The target is a BLUF domain-containing protein from Methylobacteriaceae. The site on it combines helices, strands and loops, with hydrophobic side chains lying among charged ones. The binder is a 71-residue helical minibinder that meets this site with its second and third helices.

Target sequence: MLHMLIPVQRQGPALMIHQLVYYSRNTVPGGDRAMLTNMREILSVSQRNNSRDGITGFLIFDKTHFVQILEGDRAKVTETYTRIARDSRHSAAAIINVRDVEARLFPNWTMGGAMRTPEVQEVYLQHGFGGPLEPSRLKSEQIIRLALDLQAFEVSRRQGQRLAS

Starting binder sequence: MEELLYAVQFMDEEEFEELFDYFMDRAFSLLFETAFNPTPELKKKYEDMEKFVEEFEDRYEEAQALKEENQ

Folding the sequences together gives this model.
């Protein structure tokens, strides 16, 4: 007889995605070669852990810094950042922002910005970044907007390479 | 690349830095491309480049140490 409409799921706040934006400096002694080896190890560990834990995001590498956006379950993202911050291969890791979002902005773990070709440099210039990033002075909104455009550029570049064959 | 591994011991600092920067940029590009698309072909290209840049720098540094001893 009585059946109220069942809209309770419309109010469900429990499905929020935890988004953490952080940067770190590459201060590994030994110059560019040590930085290359360090980055290889970081990427290898991150890919395994992120795949296992359902973490997605975007990595920006700007020679002396990397900036990462992590998205996923709050407990898993927090655990992942804690592990990164304790790793002796990372230096000066610092959180720029943490927030909850309704949906992932970066549904896959991807990366960009590693080599500033003229096309990639144009993306940076559109966001006001003519020189190296200074992550300690950036707001997370600036980083997110840059990462979204870098992600779109990388997707278009990869699709162009596959179709050109 | 074998020729570059031989020639690097005779390079001056400016020439070495220019080529080393070029090859390191290539190595970073391959590292990130491989991380995004981990095919066996890209993994091998990265591994070969990593080994090359390591040897390239090592031979340069060895040669510079010998020059300083002889001066």
């Amino acid at each position: 007889m009585l059946h109220m409409l069942i809209p309770v799921q419309r109010q469900g706040p429990a499905l929020m995605i935890h988004q953490l934006v952080y940067y770190s400096r590459n201060t590994v002694p030994g110059g560019d070669r040590a930085m290359l080896t360090n980055m290889r190890e970081i990427l290898s560990v991150s890919q395994r852990n992120n795949s296992r834990d359902g973490i997605t995001g975007f990595l920006i590498f700007d020679k002396t810094h990397f900036v990462q956006i992590l998205e996923g379950d709050r407990a898993k993202v927090t655990e992942t950042y804690t592990r990164i911050a304790r790793d002796s291969r990372h230096s000066a890791a610092a959180i720029i922002n943490v927030r909850d979002v309704e949906a992932r902005l970066f549904p896959n773990w991807t990366m960009g910005g590693a080599m500033r070709t003229p096309e990639v440099q144009e993306v940076y210039l559109q966001h006001g970044f003519g020189g190296p990033l200074e992550p300690s002075r950036l707001k997370s909104e600036q980083i997110i907007r840059l990462a979204l455009d870098l992600q779109a550029f990388e997707v278009s570049r990869r699709q162009g390479q596959r179709l050109a064959s | 690349m074998e020729e570059l591994l031989y020639a690097v011991q005779f390079m001056d600092e400016e020439e070495f830095e220019e080529l080393f920067d070029y090859f390191m940029d290539r190595a970073f590009s391959l590292l990130f491309e491989t991380a995004f698309n981990p095919t066996p072909e890209l993994k091998k290209k990265y591994e070969d480049m990593e080994k090359f840049v390591e040897e390239f720098e090592d031979r340069y540094e060895e040669a510079q140490a010998l020059k300083e001893e002889n001066q």

All structures and binding effects described here are computed, not measured. Each mutant is made from the baseline, the best design up to that point, and is compared with it.

The binder's Glu33, in helix 2, only grazes the target's Gln161. What happens to binding in the E33P mutant?

Prediction: It likely goes down. Proline makes no lasting contact with the target, and the binder's nearby Phe36 loses its packing against the target's Arg158. Proline cannot donate a backbone hydrogen bond, so it probably distorts this stretch of helix.

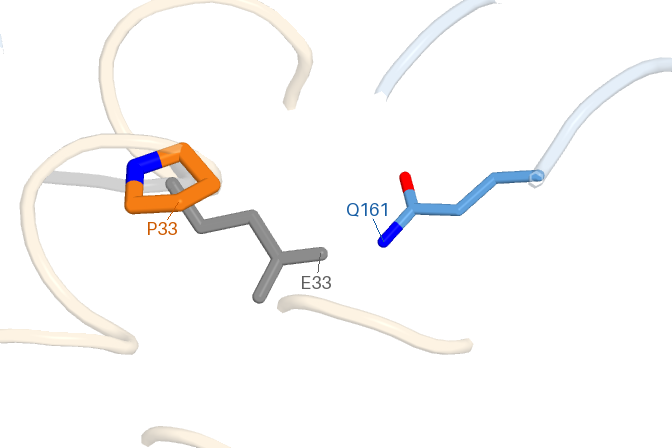
E33P beside the target's Gln161, with the old side chain in gray, the new one in orange and the target in blue. These views use one predicted model apiece and draw its polar contacts as dashes; the discussion ignores those that don't recur across predictions.

In helix 3, the binder's Glu54 lies against the target's Arg33 and shares a backbone hydrogen bond with it. Is the interaction with the target likely to be reinforced by E54D?

Prediction: No, it is likely left as is. Aspartate still rests on that arginine and makes a salt bridge in place of the hydrogen bond, apparently an even trade.

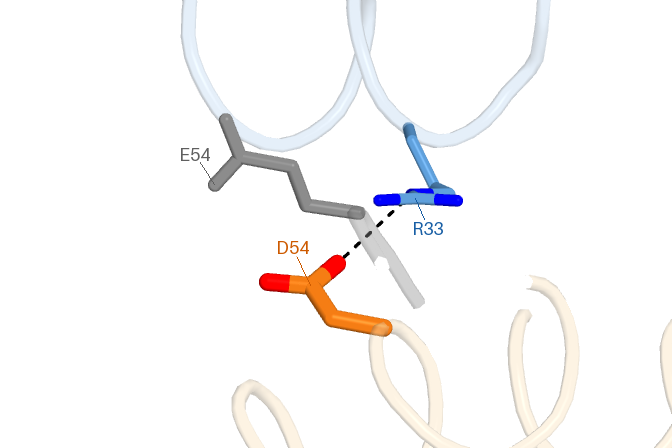
E54D with the target's Arg33.

The binder's Met24, in helix 2, fits against the target's Asp32, Arg33 and Leu36. Does M24W give better affinity than the baseline has?

Prediction: No, poorer affinity. The mutant cannot be placed on the target reliably, so its contacts are unknown. A rigid double ring may be too bulky for a space that flexible methionine can adapt to.

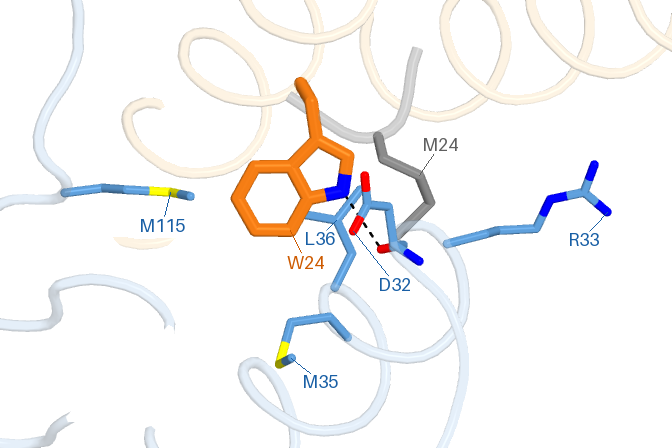
M24W among the target's Asp32, Arg33, Met35, Leu36 and Met115.

Further along helix 2, the binder's Leu31 nestles against the target's Met39, Arg40 and Leu43. What happens to affinity when L31F is introduced?

Prediction: Affinity falls sharply. No trustworthy bound arrangement emerges. Phenylalanine is hydrophobic too, so the likely problem is shape, with a broad ring crowding a spot that leucine fits closely.

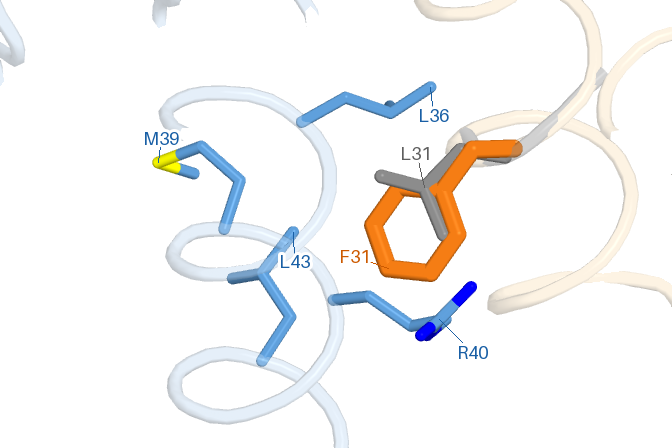
L31F with the target's Leu36, Met39, Arg40 and Leu43.

Suppose L31E goes in at that same position, where the binder's leucine touches the target's Met39, Arg40 and Leu43. What happens to binding?

Prediction: Binding decreases greatly. Again, how the binder would sit is uncertain. Glutamate could in principle pair with the target's Arg40, but burying a charge beside methionine and leucine is probably too costly. Together, the two mutants suggest that this position needs both nonpolar character and a suitable shape.

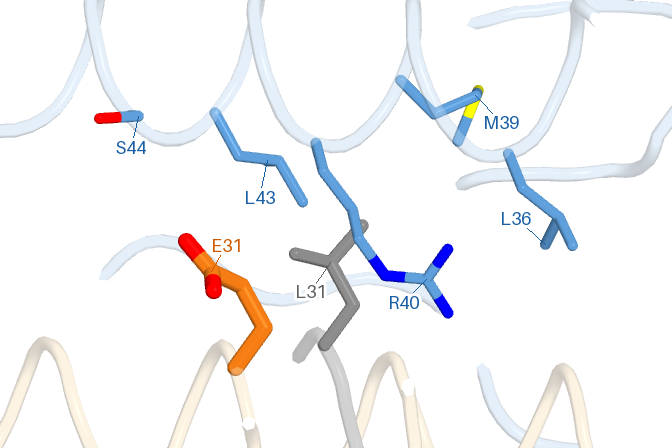
L31E with the target's Leu36, Met39, Arg40, Leu43 and Ser44.

The binder's Glu57, in helix 3, forms a salt bridge with the target's Arg33. If E57D went in, would the complex be more or less stable?

Prediction: About equally stable. Aspartate keeps the salt bridge and also packs against the arginine, although backbone hydrogen bonds from the binder's Ala35 and Glu54 to the target drop out. Either acid seems able to reach this long, flexible partner.

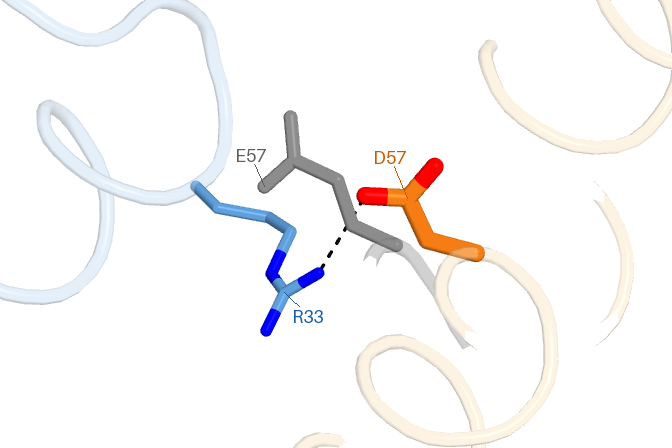
E57D with the target's Arg33.

The baseline still has Glu33, with its faint touch on the target's Gln161. What happens to binding in the E33R mutant?

Prediction: It likely goes up, and E33R joins the baseline. The new arginine lies against the target's Arg157 despite their shared positive charge. Elsewhere, the binder's Phe20 picks up the target's Arg33, while its Phe36 lets go of the target's Arg158. Arginine suits a helix, unlike proline, and its long side chain may add enough contact to outweigh the repulsion.

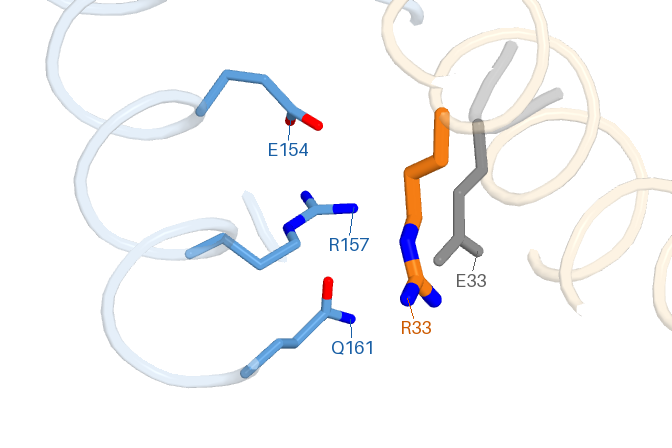
E33R with the target's Glu154, Arg157 and Gln161.

In this baseline, the binder's Phe28 in helix 2 presses on the target's Met35, Leu36, Lys63 and Met115. Is the interaction likely to be reinforced by F28Y?

Prediction: No, it is likely undermined. Tyrosine keeps most of those neighbors, exchanging the target's Lys63 for Phe61, and the binder's Arg26 gains a salt bridge to the target's Glu119. The contacts alone do not explain the loss. One possibility is that the added hydroxyl sheds water in oily surroundings without finding a hydrogen-bond partner.

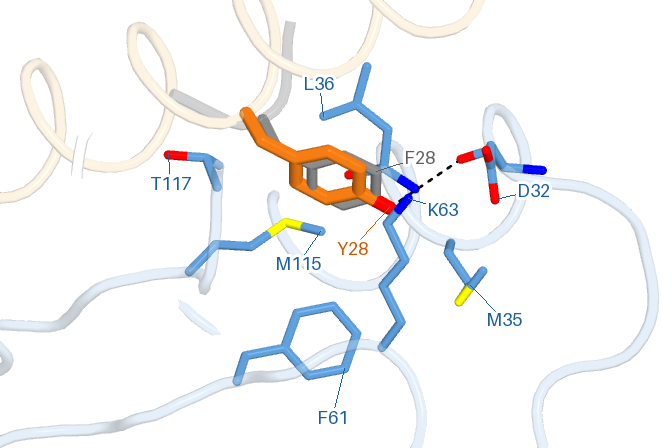
F28Y among the target's Asp32, Met35, Leu36, Phe61, Lys63, Met115 and Thr117.

Next door, the binder's Ser29 just brushes the target's Thr117, Glu119 and Arg157. Does S29D give better affinity than the baseline has?

Prediction: No, about equal affinity. Aspartate sits near the like-charged Glu119 of the target, and the binder's Phe32 gains contact with the target's Leu59. This position may be exposed enough for water to soften the repulsion.

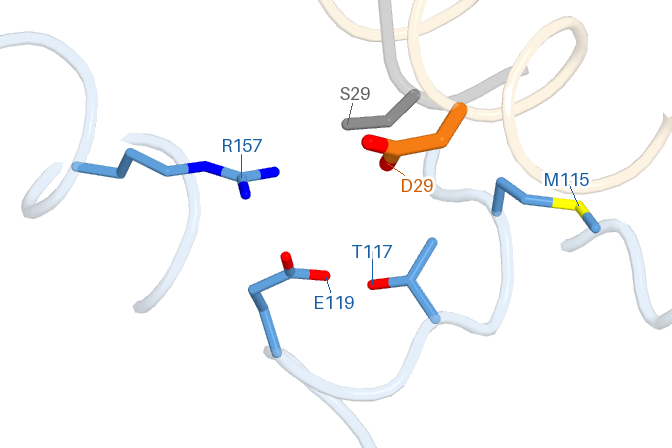
S29D with the target's Met115, Thr117, Glu119 and Arg157.

Back in helix 3, the binder's Glu54 now simply leans on the target's Arg33. What happens to affinity when E54F is introduced?

Prediction: Affinity rises, and the baseline becomes E33R/E54F. Phenylalanine packs against both Arg33 and Leu36 of the target and has a backbone hydrogen bond with the arginine, though some packing by other binder residues on this pair is lost. The ring probably covers nonpolar surface that neither glutamate nor aspartate could use well, while the binder's Glu57 and Asp58 remain to balance the arginine's charge.

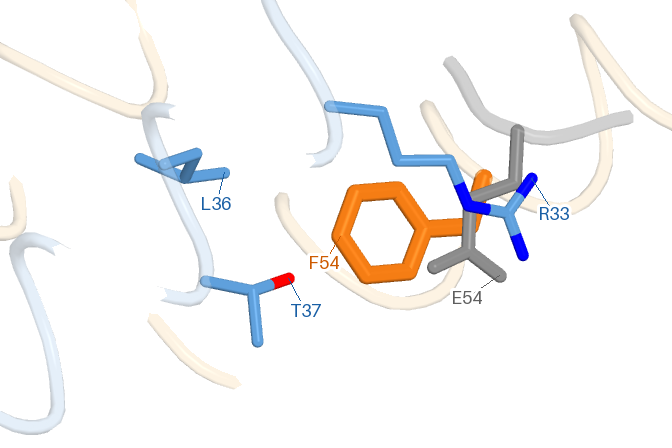
E54F with the target's Arg33, Leu36 and Thr37.

The binder's Met24 still contacts the target's Asp32, Arg33 and Leu36. Suppose M24I is introduced: what happens to binding?

Prediction: Binding stays put. Isoleucine no longer reaches the target's Arg33 but holds on to Asp32 and Leu36. Set beside the tryptophan result, this suggests that a medium-sized hydrophobic side chain is enough here.

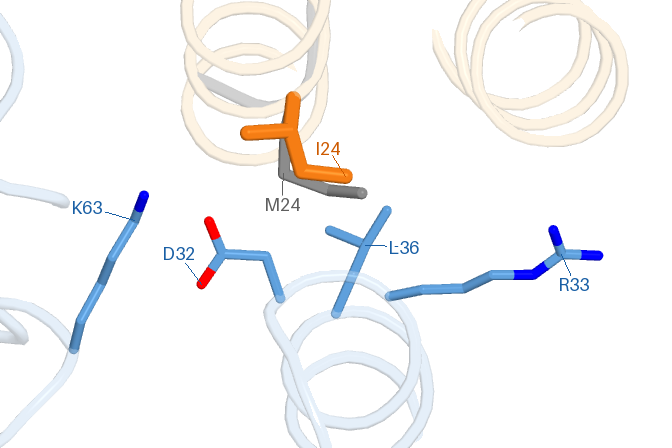
M24I with the target's Asp32, Arg33, Leu36 and Lys63.

The binder's small Ala27, in helix 2, sits directly against the target's Leu36. If A27I went in, would the complex be more or less stable?

Prediction: Less stable. Isoleucine touches the same leucine and finds no other partner. The binder's Ala35 gains the target's Leu43, but its Met24 slips off the target's Arg33 and its Phe36 off the target's Phe58. Extra bulk at a close approach probably nudges the whole helix out of place.

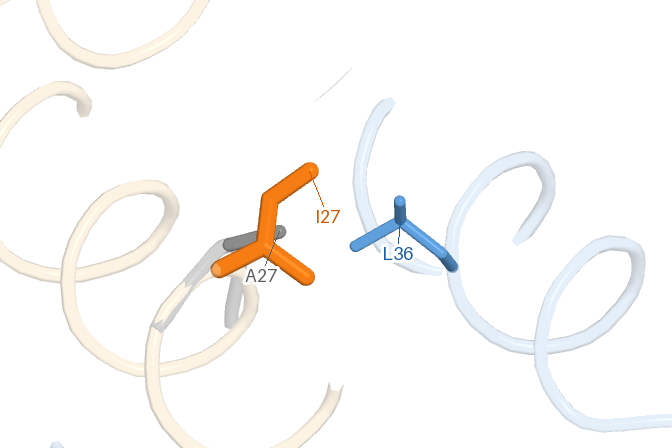
A27I with the target's Leu36.

At the end of helix 2, the binder's Phe36 lies against the target's Phe58, Trp109, Gly112, Gly113 and Glu154. What happens to binding in the F36M mutant?

Prediction: It likely goes up, making the baseline E33R/E54F/F36M. Methionine keeps all those neighbors except Gly113, reaches the target's Gln151, and has backbone hydrogen bonds with the target's Trp109 and Arg158. A flexible nonpolar chain may follow this pocket better than a rigid ring, letting the backbone settle closer.

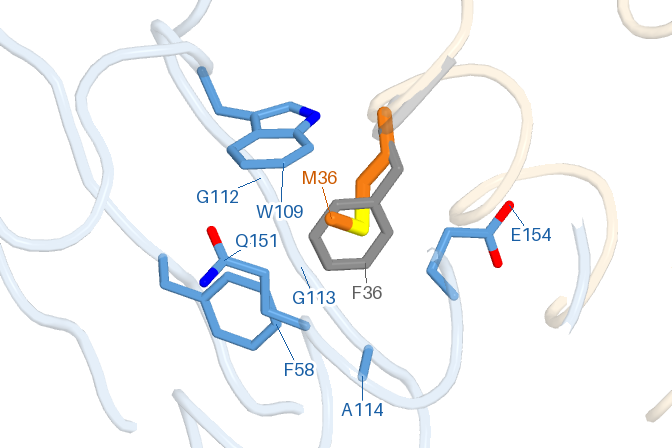
F36M among the target's Phe58, Trp109, Gly112, Gly113, Ala114, Gln151 and Glu154.

The binder's Asp58, in helix 3, makes a salt bridge with the target's Arg33. Is the interaction likely to be reinforced by D58H?

Prediction: No, it is likely undermined. Histidine has no persistent contact with the target, and the binder's Phe54 loses its backbone hydrogen bond with the same arginine. The negative charge probably both attracts that arginine and helps hold it in position.

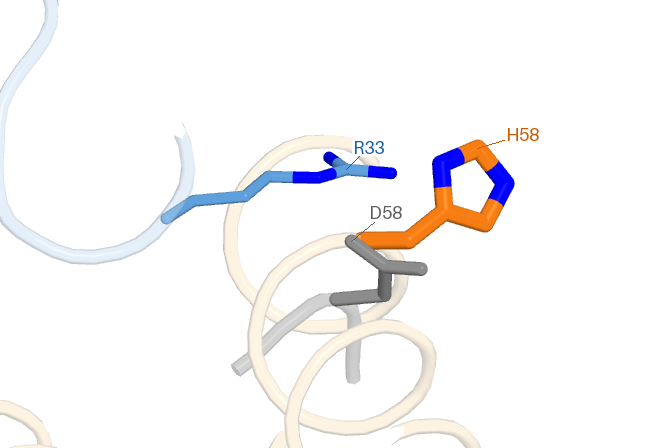
D58H with the target's Arg33.

Also in helix 3, the binder's Glu47 has no regular partner on the target. Does E47L give better affinity than the baseline has?

Prediction: No, about equal affinity. Leucine stays clear of the target too, and a hydrophobic group presumably adds little with nothing to cover. The backbone hydrogen bond between the binder's Met36 and the target's Arg158 disappears at no evident cost.

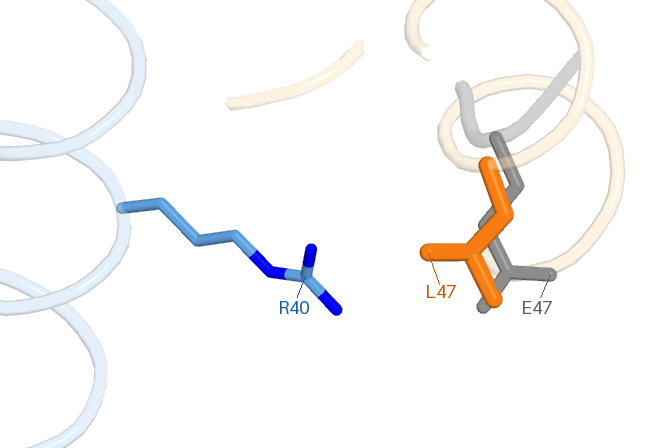
E47L with the target's Arg40.

In the current baseline, the binder's Ser29 forms a hydrogen bond with the target's Glu119. What happens to affinity when S29Y is introduced?

Prediction: Affinity holds steady. Tyrosine lies across the target's Thr117 and Glu119 and hydrogen-bonds to its Arg157, while the binder's Met36 loses touch with the target's Gln151. Since serine, aspartate and tyrosine fare alike, this seems to be a forgiving position where new contacts need not bring a gain.

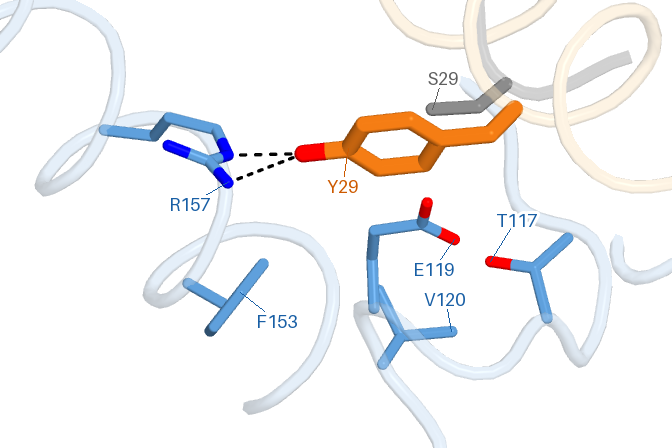
S29Y with the target's Thr117, Glu119, Val120, Phe153 and Arg157.

The binder's Met36 occupies the pocket formed by the target's Phe58, Trp109, Gly112, Gln151 and Glu154, with backbone hydrogen bonds to the target's Trp109 and Arg158. Suppose M36K is introduced: what happens to binding?

Prediction: Binding decreases. Lysine keeps only the packing on the target's Trp109 and brings a positive charge near its Arg158. The binder's Arg33 and Asn37 also come away from the target's Arg157 and Arg158, respectively. Lysine is as flexible as methionine, so the pocket appears to need nonpolar character as well.

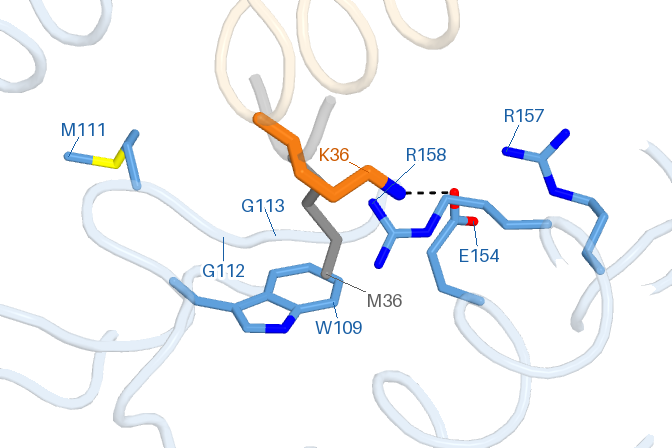
M36K with the target's Trp109, Met111, Gly112, Gly113, Glu154, Arg157 and Arg158.

The best design overall is E33R/E54F/F36M. It is predicted to bind far better than the starting design, and its interface is modelled with confidence.

Final binder sequence: MEELLYAVQFMDEEEFEELFDYFMDRAFSLLFRTAMNPTPELKKKYEDMEKFVFEFEDRYEEAQALKEENQ

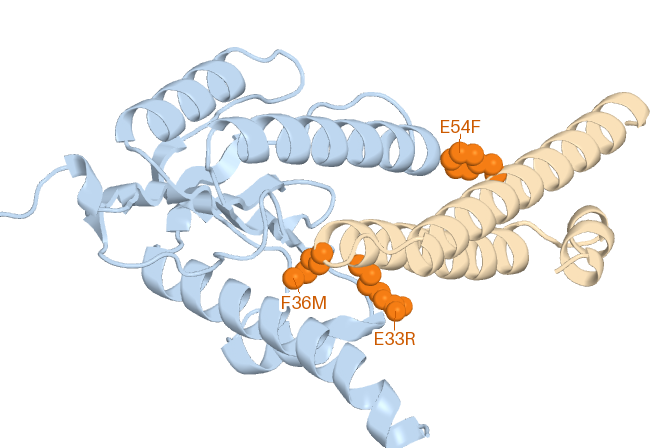
The final complex, with the target in pale blue, the binder in pale orange and the side chains that differ from the start as orange spheres.

For this target, the predictions favor a closely fitted nonpolar face on binder helix 2. That means methionine or isoleucine at position 24, a small alanine at 27, phenylalanine at 28 and leucine at 31, together covering the target's Met35, Leu36, Met39 and Leu43. The binder's Phe32, never varied here, extends this face to the target's Phe61 and nearby strand residues. At the end of the helix, the predictions favor arginine at binder position 33, against the target's Glu154 and Arg157, and methionine at 36, in the pocket by the target's Phe58 and Trp109.

On helix 3, they favor surrounding the target's Arg33 with phenylalanine at binder position 54, either acid at 57 and aspartate at 58. Untested salt bridges from the binder's Asp25, Arg26 and Glu50 reach the target's Lys63, Glu119 and Arg40, respectively. Binder positions 29 and 47 tolerate the changes tried. The predictions argue against bulkier side chains at binder positions 24, 27 and 31, a hydroxyl on the ring at 28, glutamate at 31, proline at 33, lysine at 36 and giving up the acid at 58.